How does a nanobody grip a site made largely of proline-rich loops? Proline has no backbone NH to donate, and here its nonpolar rings lie among charged and polar side chains that are costly to strip of water. The target posing this problem is immunity protein 50 of a polymorphic toxin system from Frondihabitans.

Target sequence: MNVTAFLADSAETVNGKIYAMGIGWDLLVSPTFPFAFPRVALGVMIHVEWTETDVDHELRVHLETEDGVVIPMTQPDPREPEQRVTAEWGTTFRVGRPPALSPGSEQIVPFSLNVNDLTFPAPGGYSWVIVIDGEVEARLPLKVAVAPQPA

Starting nanobody: QVQLQESGGGLVQAGDSLRLSCAASGRIVSIFFMGWFRQAPGKEREFVAASATTEFYADSVKGRFTISRNNAKNTVYLQMNSLKPEDTAVYYCVALVPEDDEEDGTKYMSLYWGQGTQVTVSS

Modelled complex:
């Protein structure tokens, strides 16, 4: 499967369409770390080929540092003696074969994800990893840099 | 499948210092945080300190205990100064470790516990 994806300030999927605002960026800056950012959104368009129809597929998305350290989707509490922390977003999807499409046609399946209160522990390179059926299909780079402090 | 091994416990006198170590081994790609809990006889397990994005301490140990971490060795240390009889407990190491579910590959984080090391502070 081919994947088209982008970062956004917000994104919502309604009736098979992604409604996104504030796309076209891959850089965040902060004067201090750890850096808590209120929202990162992703839009994901999966191009499903004819031979991949009528079968369940699995989409998973997670965030890594350039060194491969997974960043959790929610901030863990070190004082909690028992916890399970979500480190990825995932969903299943399936497309049929509408009568209006000829054999060999591709179909687009849209998804959107909004991650609130995401904490970046350090400046550096990060990558959003998009996995379909256990295979990495796309990576969205995100640079997080130290902002110069005002004089 | 992460194993945590504490060391450095023992019997000391009030006012003494002691340094605990905890090394993580096994199938480890990374560790998100490491920390310490303790359990005195007849009491519930309580939080002591953790090294995460920042350092966290229970109020009862602030200023006396210092947590530090060597990420290259997957090891956390707890320097315990000015020890008191009420610090007597079994000290347990914890680690929050990113993992993949072996069945479906789902990414989650698990909290692992060590076997504990006894610290006894005599008056």
């Amino acid at each position: 499967m081919n994947v088209t994806a982008f970062l956004a300030d917000s994104a919502e999927t309604v009736n098979g369409k992604i409604y996104a605002m504030g796309i076209g960026w891959d850089l965040l800056v902060s004067p201090t770390f750890p850096f808590a950012f209120p929202r990162v959104a992703l839009g994901v368009m999966i191009h499903v080929e004819w031979t991949e129809t009528d079968v369940d597929h699995e989409l998973r998305v997670h965030l890594e540092t350039e060194d491969g350290v997974v960043i959790p989707m929610t901030q863990p509490d070190p004082r909690e003696p028992e916890q399970r922390v979500t480190a990825e977003w995932g969903t299943t999807f399936r497309v049929g074969r509408p009568p209006a499409l000829s054999p060999g046609s591709e179909q687009i399946v849209p998804f959107s994800l909004n991650v609130n209160d995401l904490t970046f522990p350090a400046p550096g390179g990060y990558s959003w990893v998009i996995v379909i059926d256990g295979e990495v299909e796309a990576r969205l780079p995100l640079k997080v840099a130290v902002a110069p402090q005002p004089a | 499948q992460v194993q945590l091994q504490e060391s450095g416990g023992g019997l000391v006198q009030a006012g003494d210092s002691l340094r605990l170590s905890c090394a993580a081994s096994g199938r480890i790609v990374s560790i998100f945080f490491m920390g310490w809990f303790r359990q005195a006889p007849g009491k519930e397990r309580e939080f002591v300190a953790a090294s995460a994005t920042t350092e966290f301490y229970a109020d009862s140990v602030k200023g006396r205990f210092t947590i530090s971490r060597n990420n290259a060795k997957n090891t956390v240390y707890l320097q315990m100064n000015s020890l008191k009889p009420e610090d007597t407990a079994v000290y347990y190491c914890v680690a929050l470790v990113p993992e993949d579910d072996e069945e479906d590959g789902t990414k989650y984080m698990s909290l692992y516990w060590g076997q504990g090391t006894q610290v006894t502070v005599s008056s």

All structures and effects on binding here are computed predictions, not measurements. Numbering is sequential along each chain and follows no antibody scheme. Every substitution is in the nanobody, and each mutant is built on and compared with the reference, the best design so far.

## Mutant 1

What does L111H do in CDR3?

Prediction: It is expected to be deleterious. Leu111 rests against target Pro81, and with the more polar histidine the complex cannot be modelled reliably. This suggests that the proline prefers a nonpolar partner.

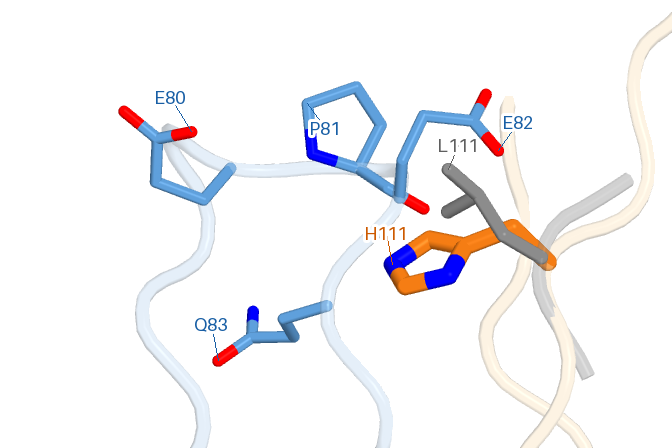
L111H is shown with the old side chain gray, the new one orange, and target Glu80, Pro81, Glu82 and Gln83 blue. Here and below, any dashes link polar atoms that lie close in one sampled model; some don't hold up in repeat predictions, and the text doesn't count them.

## Mutant 2

How do S30D, F56G and T106N, one in each CDR, fare together?

Prediction: They bring a predicted loss. Ser30, Phe56 and Thr106 touch target Val69, Pro78 and Glu88, respectively. The mutant has no dependable binding geometry, so the cause remains open.

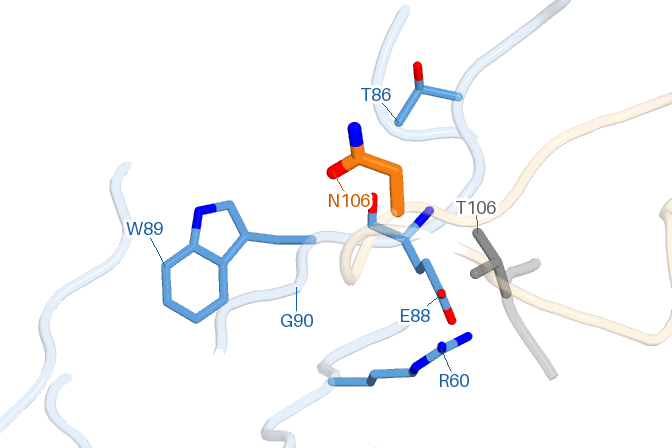
T106N is overlaid on the reference pose near target Arg60, Thr86 and Glu88.

## Mutant 3

What follows from S30A in CDR1 with F56E in CDR2?

Prediction: The pair is predicted to be strongly beneficial and enters the reference. Ala30 gives up the serine's contact with target Val69. Where Phe56 lay against target Pro78, Glu56 forms a salt bridge with target Arg79, and binder Tyr57 gains a backbone hydrogen bond to that arginine. Charge pairing is a plausible explanation, although neither substitution is tested alone.

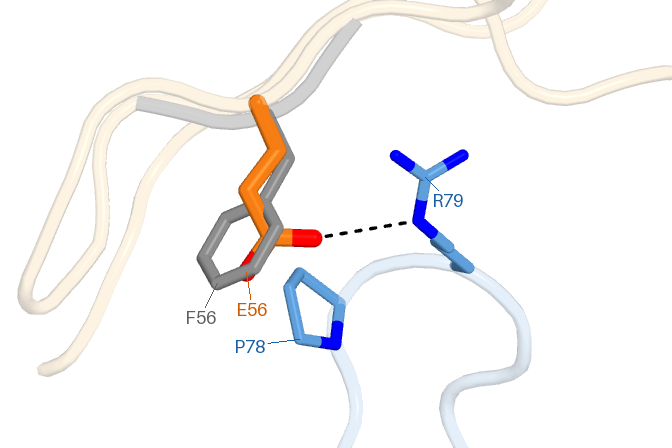
F56E is shown near target Pro78 and Arg79, with the old binder overlaid on the new pose.

## Mutant 4

What is the effect of T53Q in CDR2 with D101F in CDR3?

Prediction: The combination is predicted to be harmful. Gln53 trades the threonine's hydrogen bond to target Gln75 for one to target Thr119, and also meets target Pro34. Phe101 touches target Glu88 but loses the aspartate's salt bridge with target Arg84. The new contacts apparently fail to repay the old.

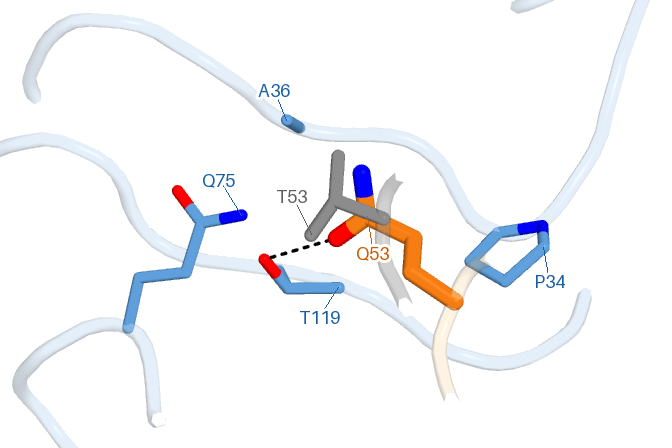
T53Q is shown among target Pro34, Ala36, Gln75 and Thr119.

## Mutant 5

What if T53V accompanies Y108F and L111H in CDR3?

Prediction: A loss is predicted. Val53 reaches target Pro121 but lacks the hydroxyl to bond with target Gln75. Tyr108 lay against target Arg84, whereas Phe108 only grazes the residues beyond it. His111 keeps contact with target Pro81 and bonds to its backbone, but loses the leucine's packing against target Glu82 and Gln83 and its backbone hydrogen bonds with the latter. Any of these could contribute.

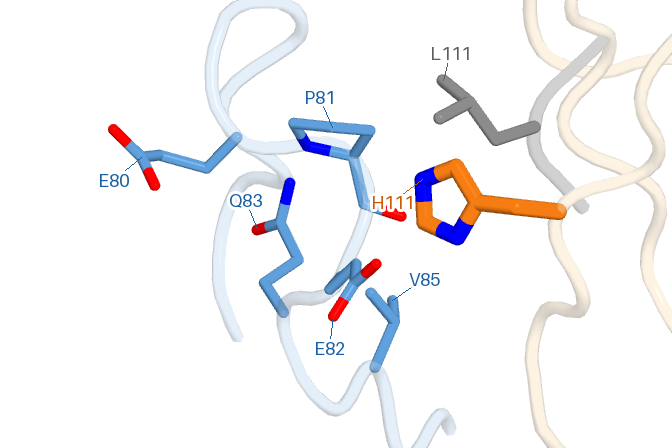
L111H is shown beside target Pro81, Glu82 and Gln83.

## Mutant 6

How does binding respond to F33D in CDR1 with L96Q and E99W in CDR3?

Prediction: The set is predicted to be strongly deleterious. Binder Phe33 and Leu96 cover target Pro78 and Pro76, while Glu99 has no lasting partner. No reliable complex emerges, perhaps because polar groups replace the nonpolar cover of two prolines.

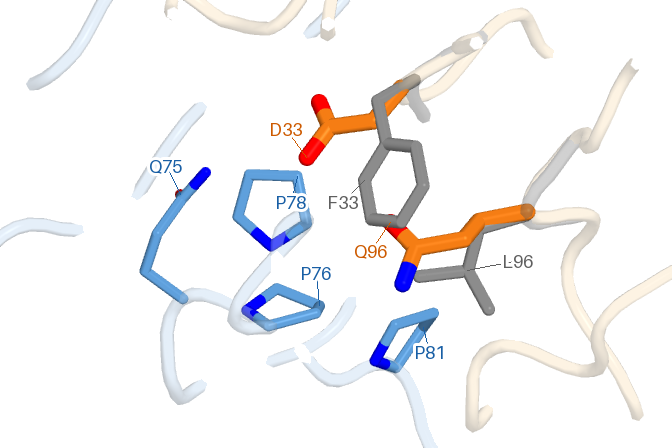
L96Q and F33D are overlaid on the reference pose near target Pro76, Pro78 and Pro81.

## Mutant 7

What happens with A50F in CDR2 and P98A in CDR3?

Prediction: The predicted loss is large. Ala50 sits against target Pro78 and Pro98 against target Val70, while the mutant's placement is uncertain. A phenyl ring may not fit where a methyl did, though removing proline could also loosen CDR3.

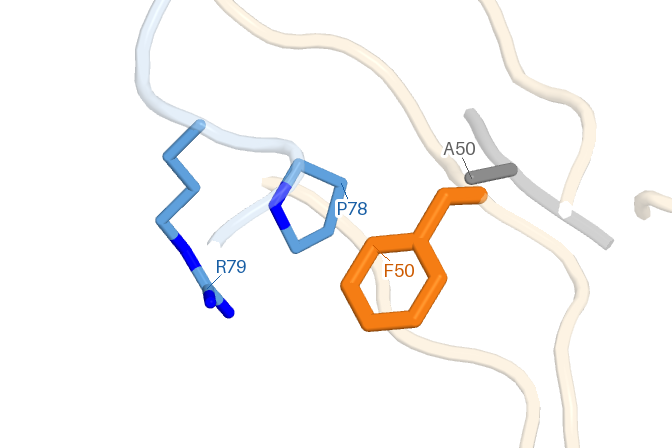
A50F is shown beside target Pro78 and Arg79.

## Mutant 8

What comes of adding charges with A30E in CDR1 and Y108D and M109R in CDR3?

Prediction: They are predicted to be very harmful. Ala30 has no stable contact, but Tyr108 meets target Arg84, and Met109 lies against target Pro72 and Ala87 while pairing backbones with target Val85. Charge may suit the methionine's nonpolar surroundings poorly, but the modelled complex is too uncertain to tell.

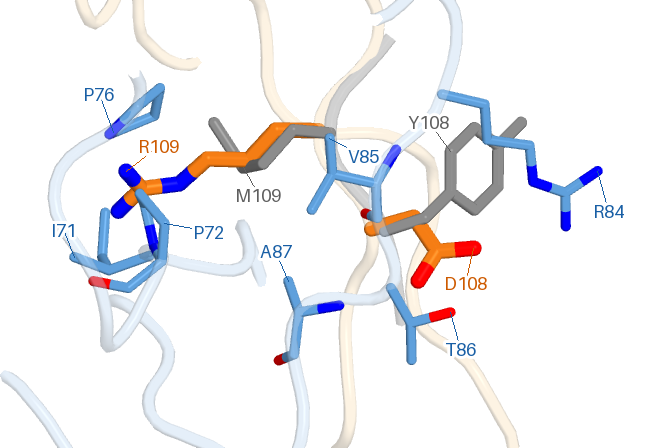
M109R and Y108D are overlaid on the reference pose near target Pro72, Arg84, Val85 and Ala87.

## Mutant 9

How do the CDR2 neighbours E56W and Y57K fare?

Prediction: Together they are predicted to be roughly neutral. The salt bridge from Glu56 and the backbone hydrogen bond from Tyr57, both to target Arg79, disappear. Trp56 instead lies across target Pro78 and Arg79, where its broad ring may compensate, and Lys57 finds no regular partner. Neither is kept.

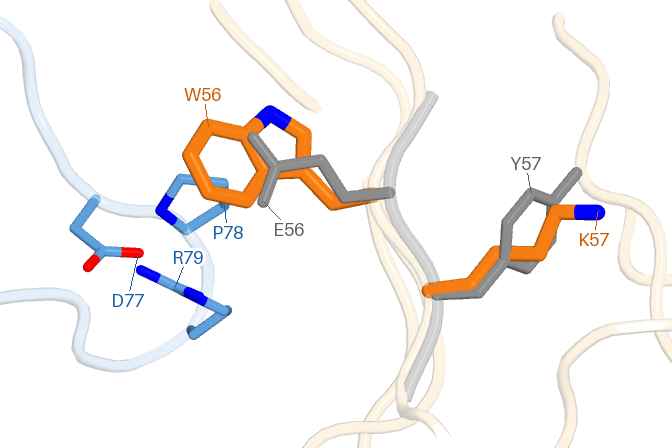
E56W and Y57K are shown in the new pose near target Asp77, Pro78 and Arg79.

## Mutant 10

What results from F33V in CDR1 with P98V and K107R in CDR3?

Prediction: A large loss is predicted. Binder Phe33 and Pro98 touch target Pro78 and Val70. Lys107 contacts target His62, Val70 and Glu88 and pairs backbones with target Ala87. The mutant cannot be placed with confidence; losing the aromatic ring is one possible reason.

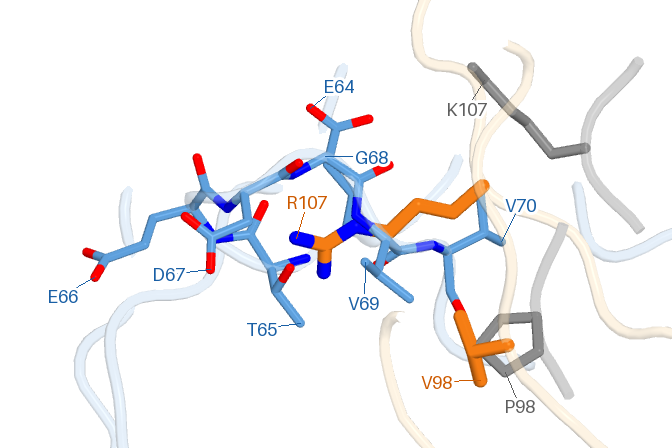
K107R and P98V are overlaid on the reference pose near target Asp67, Val69 and Val70.

## Mutant 11

What does L111Q do alone in CDR3?

Prediction: It is predicted to be strongly deleterious. Leu111 spans target Pro81, Glu82 and Gln83, with backbone hydrogen bonds to the last. Gln111 replaces all this with a bond to the backbone of target Glu80, while binder Thr106 gains one to target Arg60. As with histidine, a polar side chain seems a poor replacement for leucine's packing.

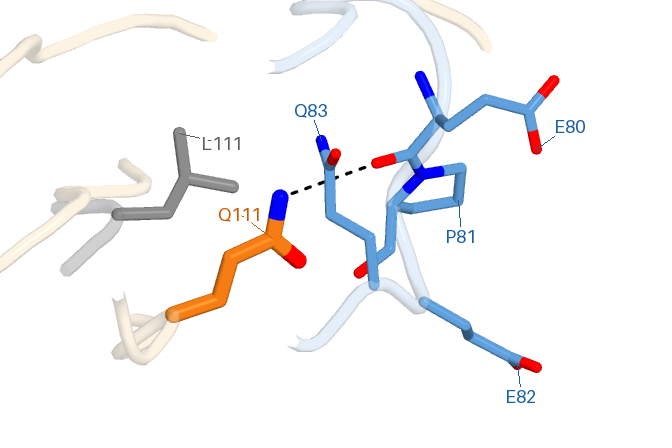
L111Q is shown with target Glu80, Pro81, Glu82 and Gln83.

## Mutant 12

And if L111Q comes with F33G and K107N?

Prediction: The trio is predicted to be harmful. Gly33 loses target Pro78, Asn107 switches backbone pairing from target Ala87 to Val85, and Gln111 retains only target Pro81. The nanobody shifts, bringing its Phe32 onto target Ile71 and Pro121 but pulling framework Phe37 and Phe47 off target Pro81 and Pro78. The new contacts may explain why the loss is milder than with L111Q alone.

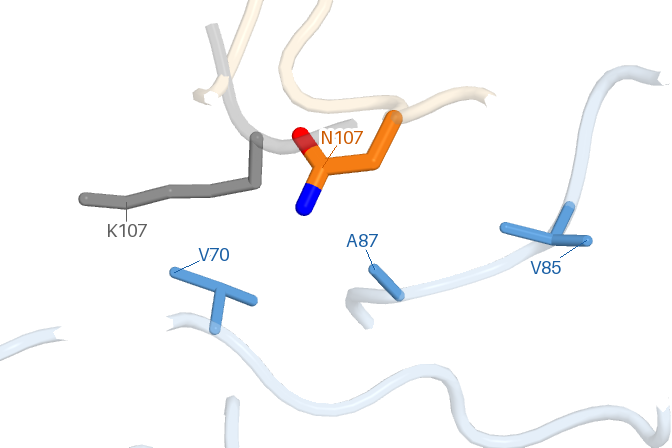
K107N is shown in the new pose near target Val70, Val85 and Ala87.

## Mutant 13

What is the effect of S110G in CDR3?

Prediction: It is predicted to be helpful and joins the reference. Serine and glycine both merely brush target Gln83, so contacts do not explain the gain. Glycine's backbone freedom might help the neighbouring Met109 and Leu111 settle.

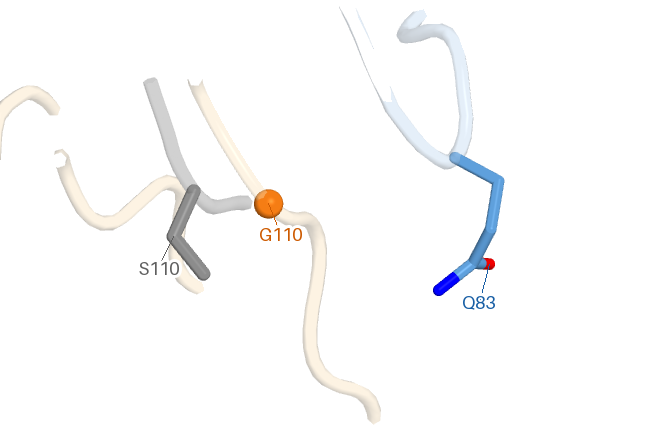
S110G is shown beside target Gln83.

## Mutant 14

How does E56Y fare in CDR2?

Prediction: It brings a large predicted loss. Tyr56 rests on target Pro78 and Arg79 without the salt bridge, and hydrogen bonds from binder Tyr57 to target Arg79 and binder Thr53 to target Gln75 vanish. Binder Met109 gains packing on target Val85. The glutamate's charge thus appears valuable, although the neutral outcome of E56W with Y57K suggests it is not indispensable.

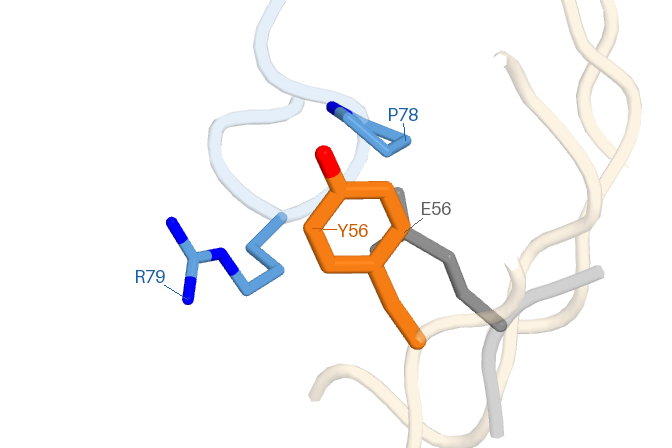
E56Y is shown beside target Pro78 and Arg79.

## Mutant 15

What does T53V do on its own in CDR2?

Prediction: It is predicted to be deleterious. Valine keeps contact with target Thr119 but loses target Pro34 and the hydrogen bond to target Gln75. Gains elsewhere, including a salt bridge from binder Glu99 to target Arg84, do not compensate. Since the two side chains are similar in size, the hydroxyl probably matters in this pose.

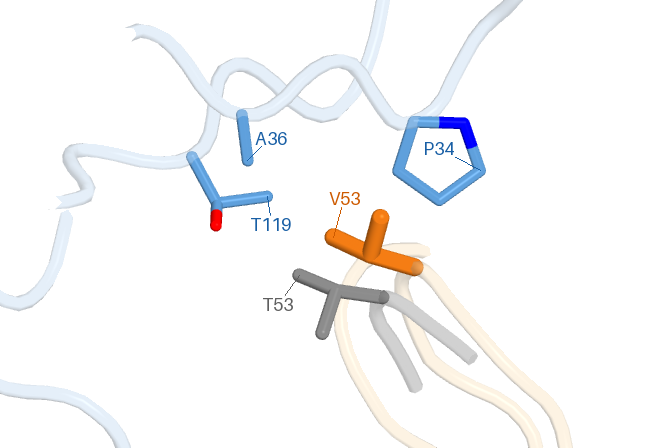
T53V is shown in the new pose near target Pro34, Ala36 and Thr119.

## Mutant 16

What follows from I31T in CDR1 with P98V and K107G in CDR3?

Prediction: The set is predicted to be beneficial and is carried forward. Thr31 grazes target Pro34 and Pro121, Val98 sits more firmly on target Val69, and Gly107 abandons the lysine's packing and backbone bonds. The nanobody shifts, losing links to target Arg84 and Val85, while its Ala30 and Phe32 reach target Pro121 and Phe32 also meets target Ile71. This nonpolar packing may outweigh the losses, but no single substitution can be credited.

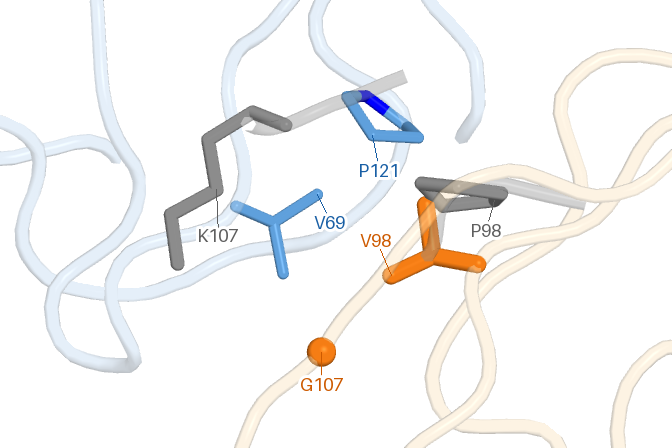
K107G and P98V are shown in the new pose near target Val69 and Pro121.

## What this target wants

Mutant 16 is the best design overall, with a large predicted gain over the start and a confidently modelled interface. It carries S30A, I31T, F56E, P98V, K107G and S110G.

Final nanobody: QVQLQESGGGLVQAGDSLRLSCAASGRIVATFFMGWFRQAPGKEREFVAASATTEEYADSVKGRFTISRNNAKNTVYLQMNSLKPEDTAVYYCVALVVEDDEEDGTGYMGLYWGQGTQVTVSS

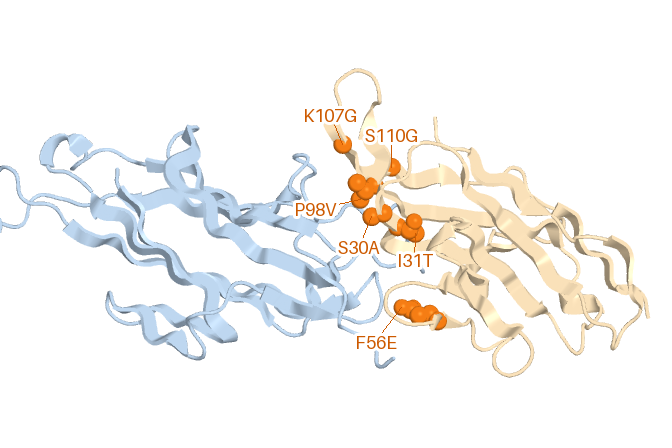
The final complex shows the target in pale blue and the binder in pale orange, with side chains that differ from the start as orange spheres.

The predictions favor nonpolar cover for the target's prolines. Binder Phe32 spans target Pro72, Pro76 and Pro121, aided by binder Ala30, Leu96 and Met109. Binder Phe33, Phe47 and the small Ala50 surround target Pro78, while binder Phe37, Val94, Leu111 and Trp113 meet target Pro81. They also favor glutamate at binder position 56, opposite target Arg79, and glycine at 110. Threonine is preferred at 53, although its hydrogen bond is absent from the final pose. Binder Thr31, Val98 and Gly107 are supported only as a set.

The clearest things to avoid are histidine or glutamine at binder position 111, tyrosine at 56 and valine at 53. Combined substitutions argue more tentatively against removing the ring at 33, adding bulk at 50, or placing polar or charged groups at 96 and 109.